The binder covered a largely nonpolar patch on an anti-sigma B factor antagonist from Bacillaceae, a surface formed by helices and neighboring loops and edged with charged residues. Two binder helices lay against it.

Target sequence: MLEINSTSVADKSMTVFLSGYIDITTASILTTYVEQLDELHHKTLSLNFKDVSFIDSTGIGAILKIIFSSQDQDFEVKLEEMSTELKDILEMVGVFRILEAVQRD

Starting binder sequence: SLEREVAEQLRAFIDVAEVIKEHGGEEAEEELSDLGKIAMATMRRYFRENAGDMSEEEVREEMRRLAPEEFEEFERLIQ

Modelled complex:
């Protein structure tokens, strides 16, 4: 199960709080939610992972899709409050490296 | 079905592998190797929840049985 809530901060950013599992049954919920957000142009989208307990390859793919849409739609992505385990997984497969490369362009 | 779910998991791994190759530079080989380890751990956990603990060889055989085309494609990508 994945629950998603968001809040705007000062016109220039939005935080999307994720709770639960990001896996084959929920990854499309995350990508669809972000796709339906309006007005990200020139803003920062922060994905907050504090309450995320599990991620698999489909979750990694969803994060990558959001990262590439940020290039296409001209917004910044931040990945926040990840557990040590989640950070290690994303580091091992290059997600942070890819994020840095996408946002430098 | 179990076959469909395994195929979808492997397709997701394939998609990540392709992104790594496209954007990976000199780090891509290590990142693909690490993706292979993550995929094994993921599928081992998935099968354990349904059929008890399995060796890596048993996990590979089950993936090959349930989703042969996706399995062979993923194995080729992560070498």
């Amino acid at each position: 199960m994945l629950e998603i809530n968001s809040t705007s901060v000062a016109d220039k950013s939005m935080t999307v709080f994720l709770s639960g599992y990001i896996d084959i049954t929920t990854a499309s919920i995350l990508t669809t939610y972000v796709e339906q957000l309006d007005e990200l142009h020139h803003k920062t989208l922060s994905l907050n992972f504090k309450d995320v307990s599990f991620i698999d390859s489909t979750g990694i793919g969803a994060i990558l899709k959001i990262i590439f849409s940020s290039q296409d739609q001209d917004f910044e992505v931040k990945l926040e409050e990840m557990s040590t385990e989640l950070k290690d997984i994303l580091e091992m497969v290059g997600v942070f490296r890819i994020l840095e490369a996408v946002q430098r362009d | 079905s179990l076959e469909r779910e395994v195929a979808e998991q492997l397709r997701a791994f394939i998609d990540v592998a392709e992104v790594i190759k496209e954007h990976g530079g000199e780090e891509a080989e290590e990142e693909l190797s690490d993706l292979g380890k993550i995929a094994m751990a993921t599928m081992r956990r998935y099968f354990r929840e349904n059929a008890g603990d399995m060796s890596e060889e048993e996990v590979r055989e089950e993936m090959r049985r349930l989703a042969p085309e996706e399995f062979e494609e993923f194995e080729r990508l992560i070498q």

All structures and shifts in binding described here were computed from modelled interfaces, and none was measured. Each round altered the template, meaning the best design so far.

The first round combined Q9F and V16T on the binder's first helix, and predicted binding was stronger. Phe9, like the glutamine before it, only grazed the target. Val16 had rested on the target's Ile60 and Leu64, whereas Thr16 met Gly61. The binder's Leu35 and Ile38 gained contacts as its residues 8, 12 and 13 lost some, suggesting a shift toward the second helix. Both changes entered the template.

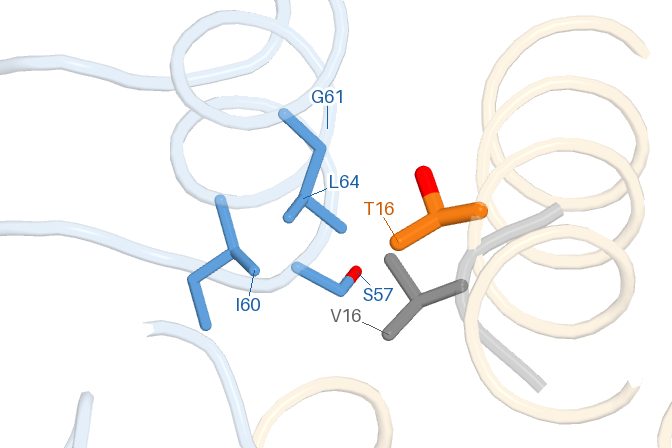
V16T near target Ile60, Gly61 and Leu64, with the old side chain gray, the new one orange and target residues blue. Only one of the repeated predictions is pictured each time, with dashes for its possible hydrogen bonds; the text follows the consensus of the predictions, so the two can differ.

E5D with G24N came next and was predicted to be severely damaging. The binder's Glu5 had made no steady contact, and its Gly24 had brushed the target's Arg97. The variant could not be placed reliably, perhaps because position 24 had little room for a side chain.

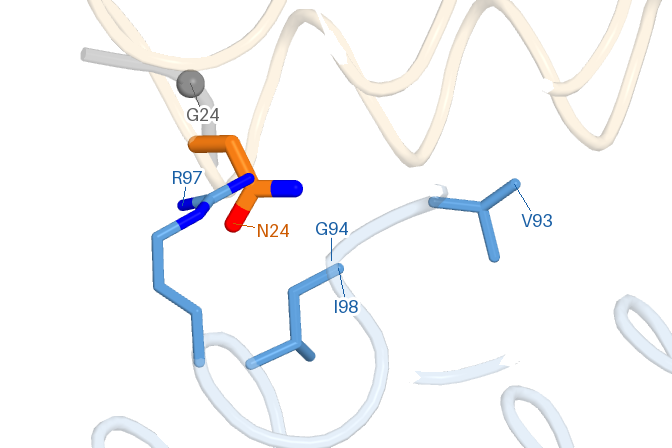
G24N laid onto the earlier pose, near target Val93, Gly94, Arg97 and Ile98.

When G24N was paired with D34L, predicted binding was reduced. The binder's Asp34, on the second helix, had lain against the target's Met92. The variant's position was again uncertain, and although both rounds shared Asn24, neither isolated it.

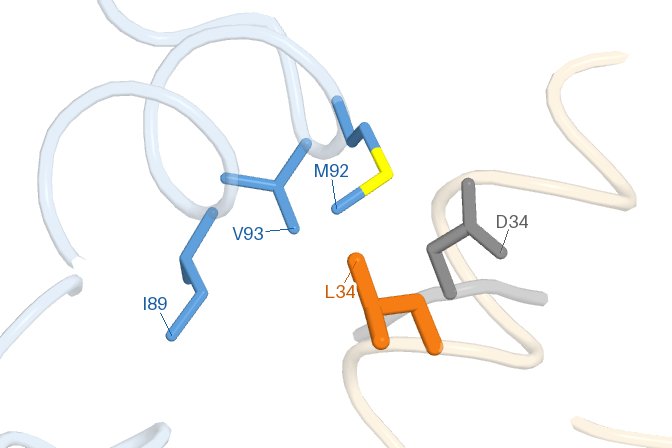
D34L beside target Ile89, Met92 and Val93.

With T16Y and R45I, predicted affinity was far lower. The binder's Thr16 had touched the target's Gly61, and its Arg45 had leaned on Phe54. No dependable pose emerged. A tyrosine ring may have been too large where the two proteins came so close.

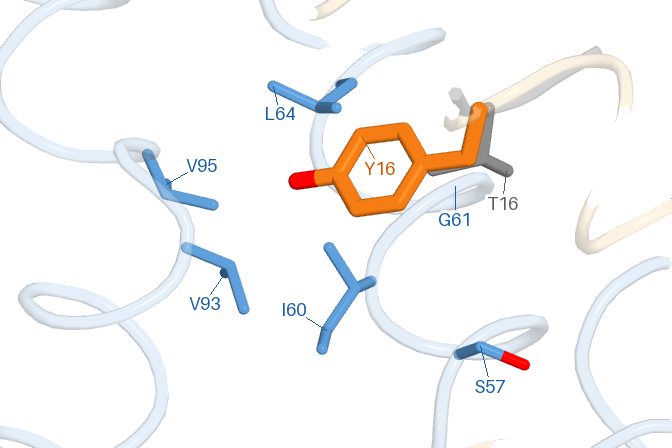
T16Y laid onto the earlier pose, near target Ile60, Gly61 and Leu64.

E31N and D34Y together were predicted to stabilize the complex. The binder's Glu31 had formed a salt bridge with the target's Arg97, whereas Asn31 hydrogen-bonded to the backbone of Met92. Tyr34 covered target Val93 as well as Met92. These gains apparently outweighed the losses, which included a backbone hydrogen bond between binder His23 and target Arg97. The pair was carried forward.

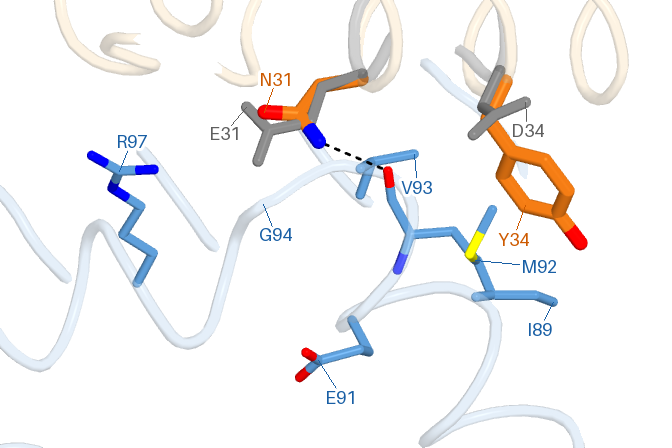
E31N and D34Y facing target Met92, Val93 and Arg97.

The next round introduced F9K and I38L, and predicted binding was much weaker. The binder's Phe9 had only skimmed the surface, while its Ile38 had sat on the target's Asp56. With no trustworthy model of the variant, the added charge could not be separated from the altered branching.

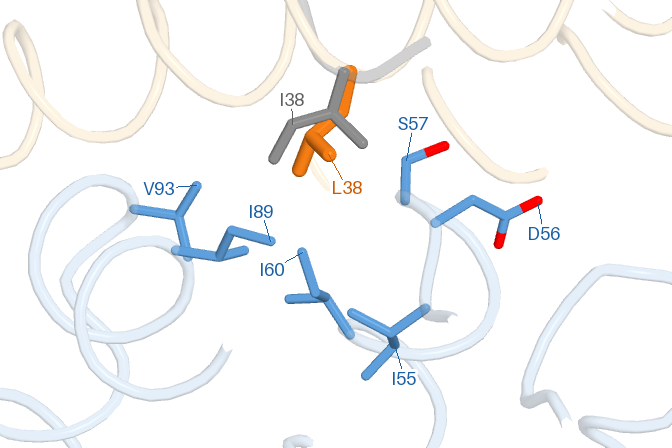
I38L laid onto the earlier pose, near target Asp56, Ser57 and Ile60.

For E8R with Y34I, predicted affinity was lower. Binder position 8 still hardly reached the target's Ile24, and Ile34 met the same Met92 and Val93 as the tyrosine had. The contacts did not explain the decline.

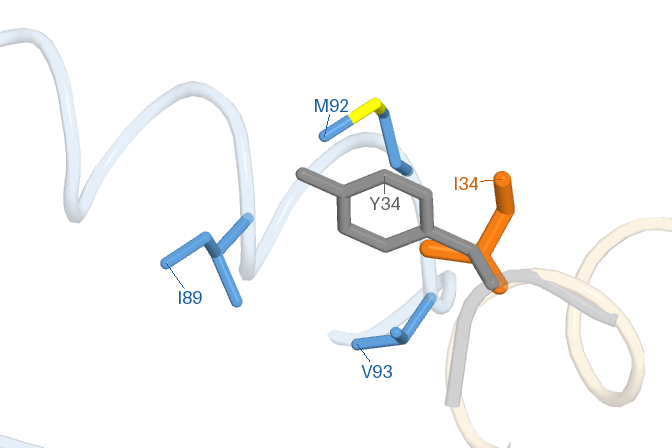
Y34I against target Met92 and Val93.

R45F, made alone, was predicted to destabilize the complex. The binder's Arg45 had lain against the target's Phe54, but Phe45 found no steady partner. Arginine's long, flexible chain probably reached a ring that the stiffer phenylalanine could not.

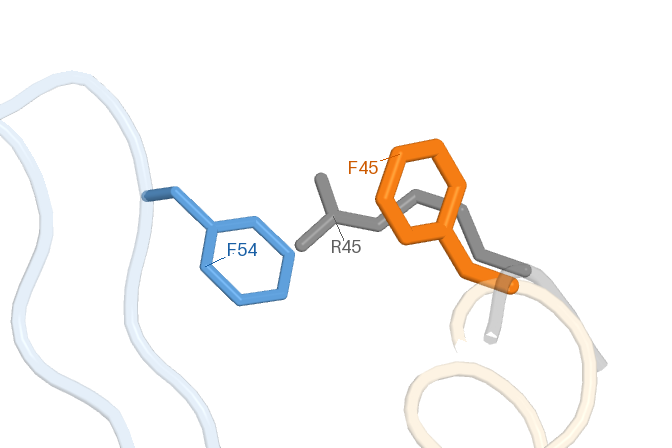
R45F near target Phe54.

Another single change, I20M, left predicted binding reduced. The binder's Ile20 had touched the target's Leu64, and Met20 extended to Val93 and Ile98 too. However, binder Thr16 lost target Gly61 and binder His23 lost target Ile98, so the longer side chain may have gained its contacts at its neighbors' expense.

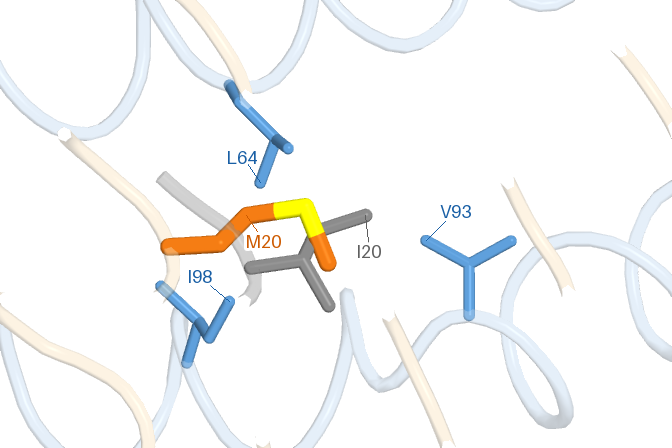
I20M among target Leu64, Val93 and Ile98.

Y34A and L35F were jointly predicted to be advantageous. The binder's Ala34 kept only target Met92, while Phe35 occupied leucine's place against Ser57, Ile60 and Val93. Binder Phe9, Ile20 and Ile38 gained contacts with target Thr58, Val93 and Ile60, respectively. A larger ring beside a smaller neighbor plausibly seated the helices better, and this design became the template.

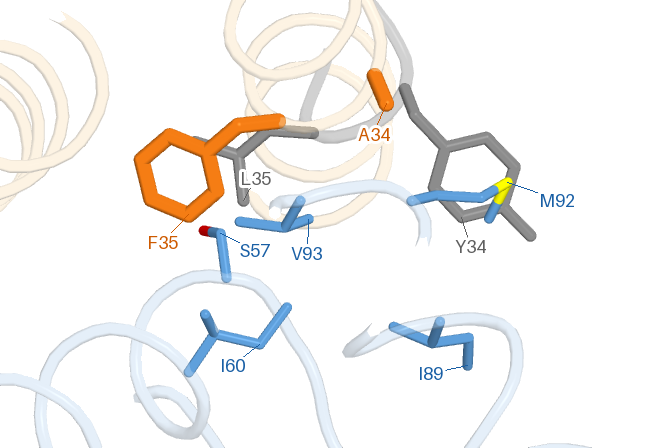
L35F and Y34A against target Ser57, Ile60, Met92 and Val93.

After I38Y and R45L, predicted binding was far weaker. The binder's Tyr38 kept isoleucine's partners, reached target Ile89 and hydrogen-bonded to the backbone of Ile55, while Leu45 still touched Phe54. Yet binder Thr42 lost its hydrogen bonds to target Ser57, and binder Ile20 left target Leu64. The bulky ring may have wedged the surfaces apart.

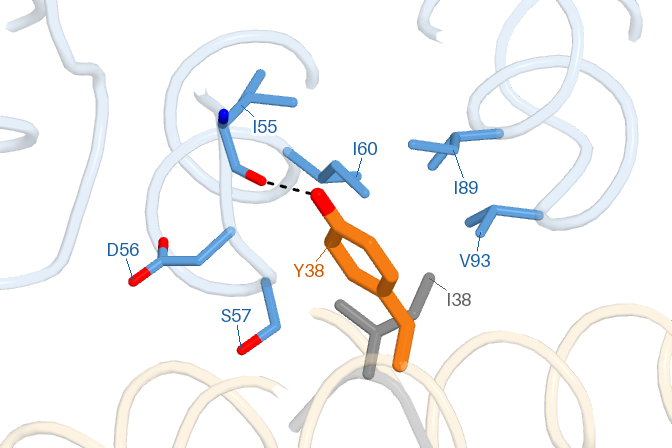
I38Y near target Ile55, Asp56, Ser57, Ile60 and Ile89.

A34L with R45K was predicted to be highly damaging. The binder's Ala34 and Arg45 had rested on the target's Met92 and Phe54, respectively. Lysine preserved the positive charge, but the variant had no credible pose and the cause remained unclear.

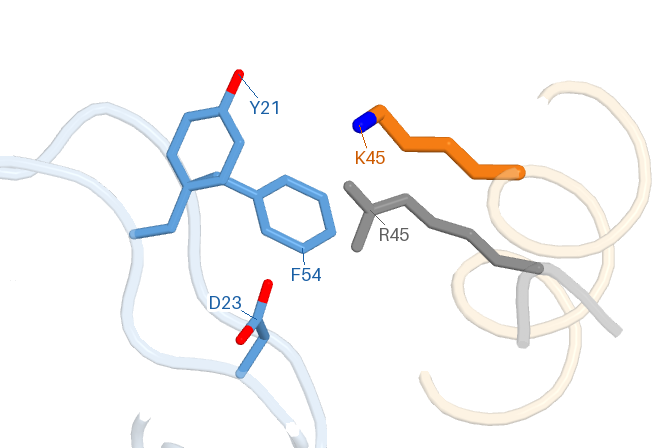
R45K near target Tyr21, Asp23 and Phe54.

Combining V19T with N31E gave lower predicted affinity. The binder's Thr19 stayed on the target's Phe68, though with a hydroxyl replacing a methyl. Glu31 recovered the salt bridge to target Arg97 but gave up the hydrogen bond to the Met92 backbone, and binder Ile20 lost target Val93. Either change could have been responsible.

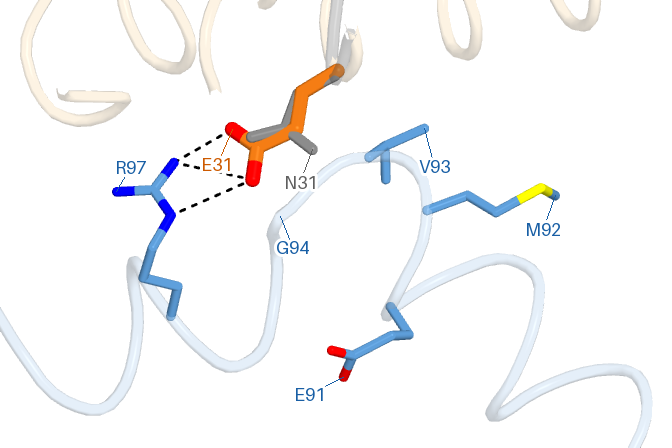
N31E near target Met92, Gly94 and Arg97.

With T16N alone, predicted binding was improved. The binder's Thr16 had met the target's Gly61, whereas Asn16 lay against Leu64, and binder Thr42 gained a contact with target Ile24. No new hydrogen bond appeared, so the benefit may have come from shape. Asn16 joined the template.

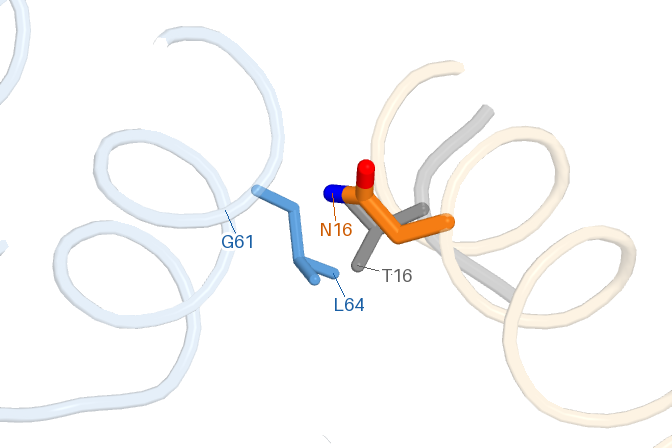
T16N beside target Gly61 and Leu64.

F35I and Y46I were predicted to destabilize the complex greatly. The binder's Phe35 had spanned the target's Ser57, Ile60 and Val93, and its Tyr46 had covered Ile24. The variant's placement was doubtful, possibly because two smaller side chains could not supply the surface of two rings.

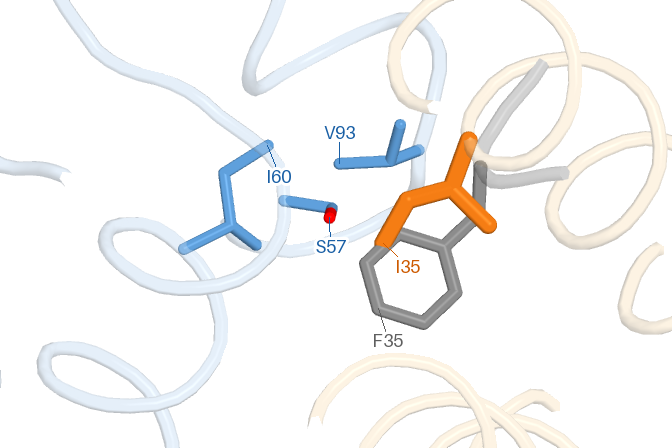
F35I near target Ser57, Ile60 and Val93.

Predicted binding also fell sharply with F35A and I38L. The binder's Phe35 and Ile38 had shared the target's Ser57 and Ile60, and no convincing pose survived their replacement. Alanine probably left a gap, although Leu38 had appeared in an earlier steep decline as well.

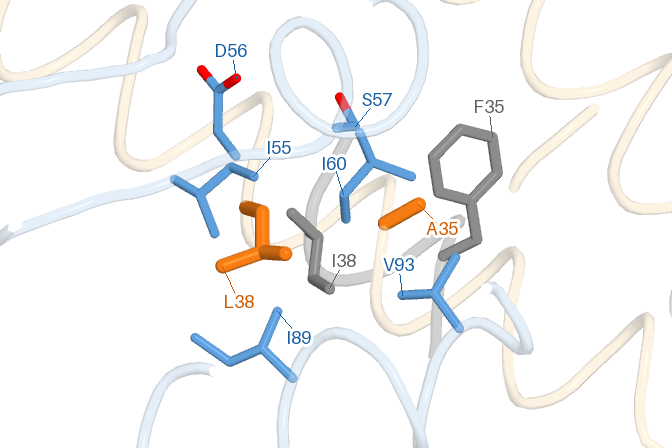
I38L and F35A laid onto the earlier pose, near target Ser57, Ile60 and Val93.

N31D by itself made predicted affinity much lower. The binder's Asp31 stayed on the target's Val93 and formed a salt bridge with Arg97, but the hydrogen bond to the Met92 backbone vanished, as did binder Val19's contact with target Phe68. Asparagine can donate a hydrogen bond to a backbone carbonyl, while charged aspartate and glutamate cannot, which would fit all the residues tried here.

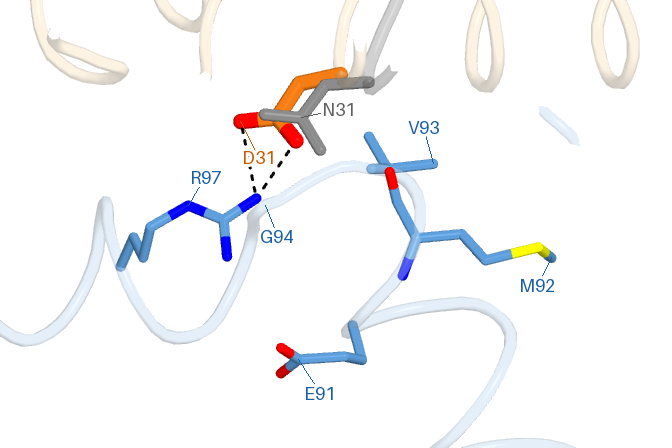
N31D near target Met92, Val93 and Arg97.

F9L with G24Q left predicted binding greatly reduced. Binder position 9 moved from the target's Thr58 to Ile24. Gly24 had made a backbone hydrogen bond to target Arg97, whereas Gln24 only grazed that region. Binder Ile20, Phe35 and Ile38 each lost a contact, consistent with a new side chain prying the interface open.

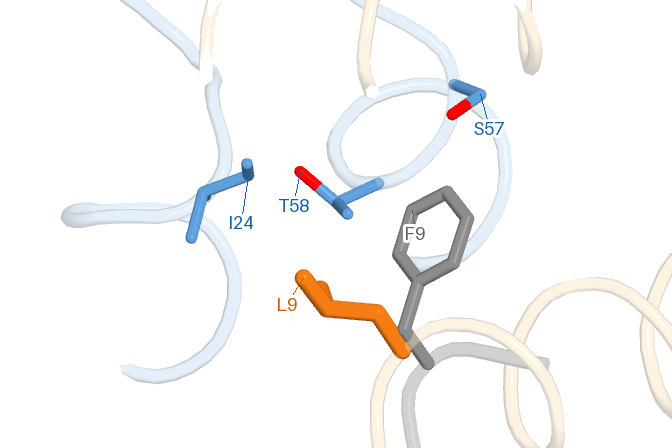
F9L near target Ile24, Ser57 and Thr58.

The best design overall was the template that emerged from T16N. It differed from the start by Q9F, V16N, E31N, D34A and L35F, and its predicted binding was far stronger, with a confidently modelled interface.

Final binder sequence: SLEREVAEFLRAFIDNAEVIKEHGGEEAEENLSAFGKIAMATMRRYFRENAGDMSEEEVREEMRRLAPEEFEEFERLIQ

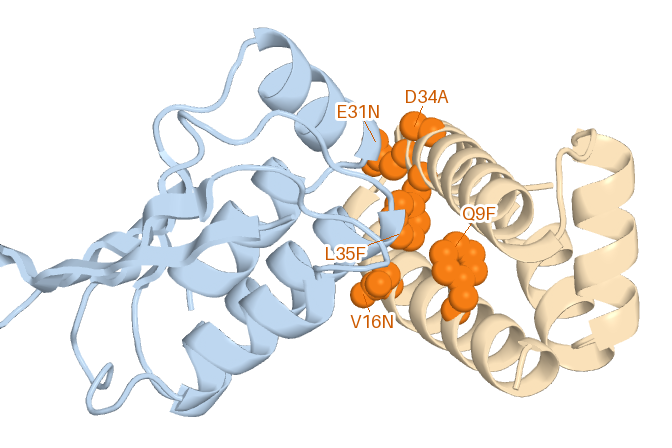
The final complex, with the target pale blue, the binder pale orange and side chains that differ from the start as orange spheres.

For this target, the predictions favored a closely fitted nonpolar core. On the binder, that meant an aromatic Phe35 over target Ser57, Ile60 and Val93, with a small Ala34 beside it and branched isoleucines at 20 and 38. Binder Val19 and His23 covered target Phe68, while Phe9, the long Arg45 and Tyr46 met target Thr58, Phe54 and Ile24, respectively.

The clearest polar preference was a neutral hydrogen-bond donor, binder Asn31, facing the backbone of target Met92. The compact Asn16 suited target Leu64. Binder Thr42 hydrogen-bonded to target Ser57, and binder Gly24 and Glu27 held target Arg97 through a backbone hydrogen bond and a salt bridge.

The predictions disfavored an acid at binder position 31, methionine at 20 and phenylalanine at 45. On the less certain evidence of paired changes, they also argued against any side chain at 24, large rings at 16 or 38, and shrinking Phe35. An added contact or salt bridge was no gain in the models when it cost the fit of the surrounding interface.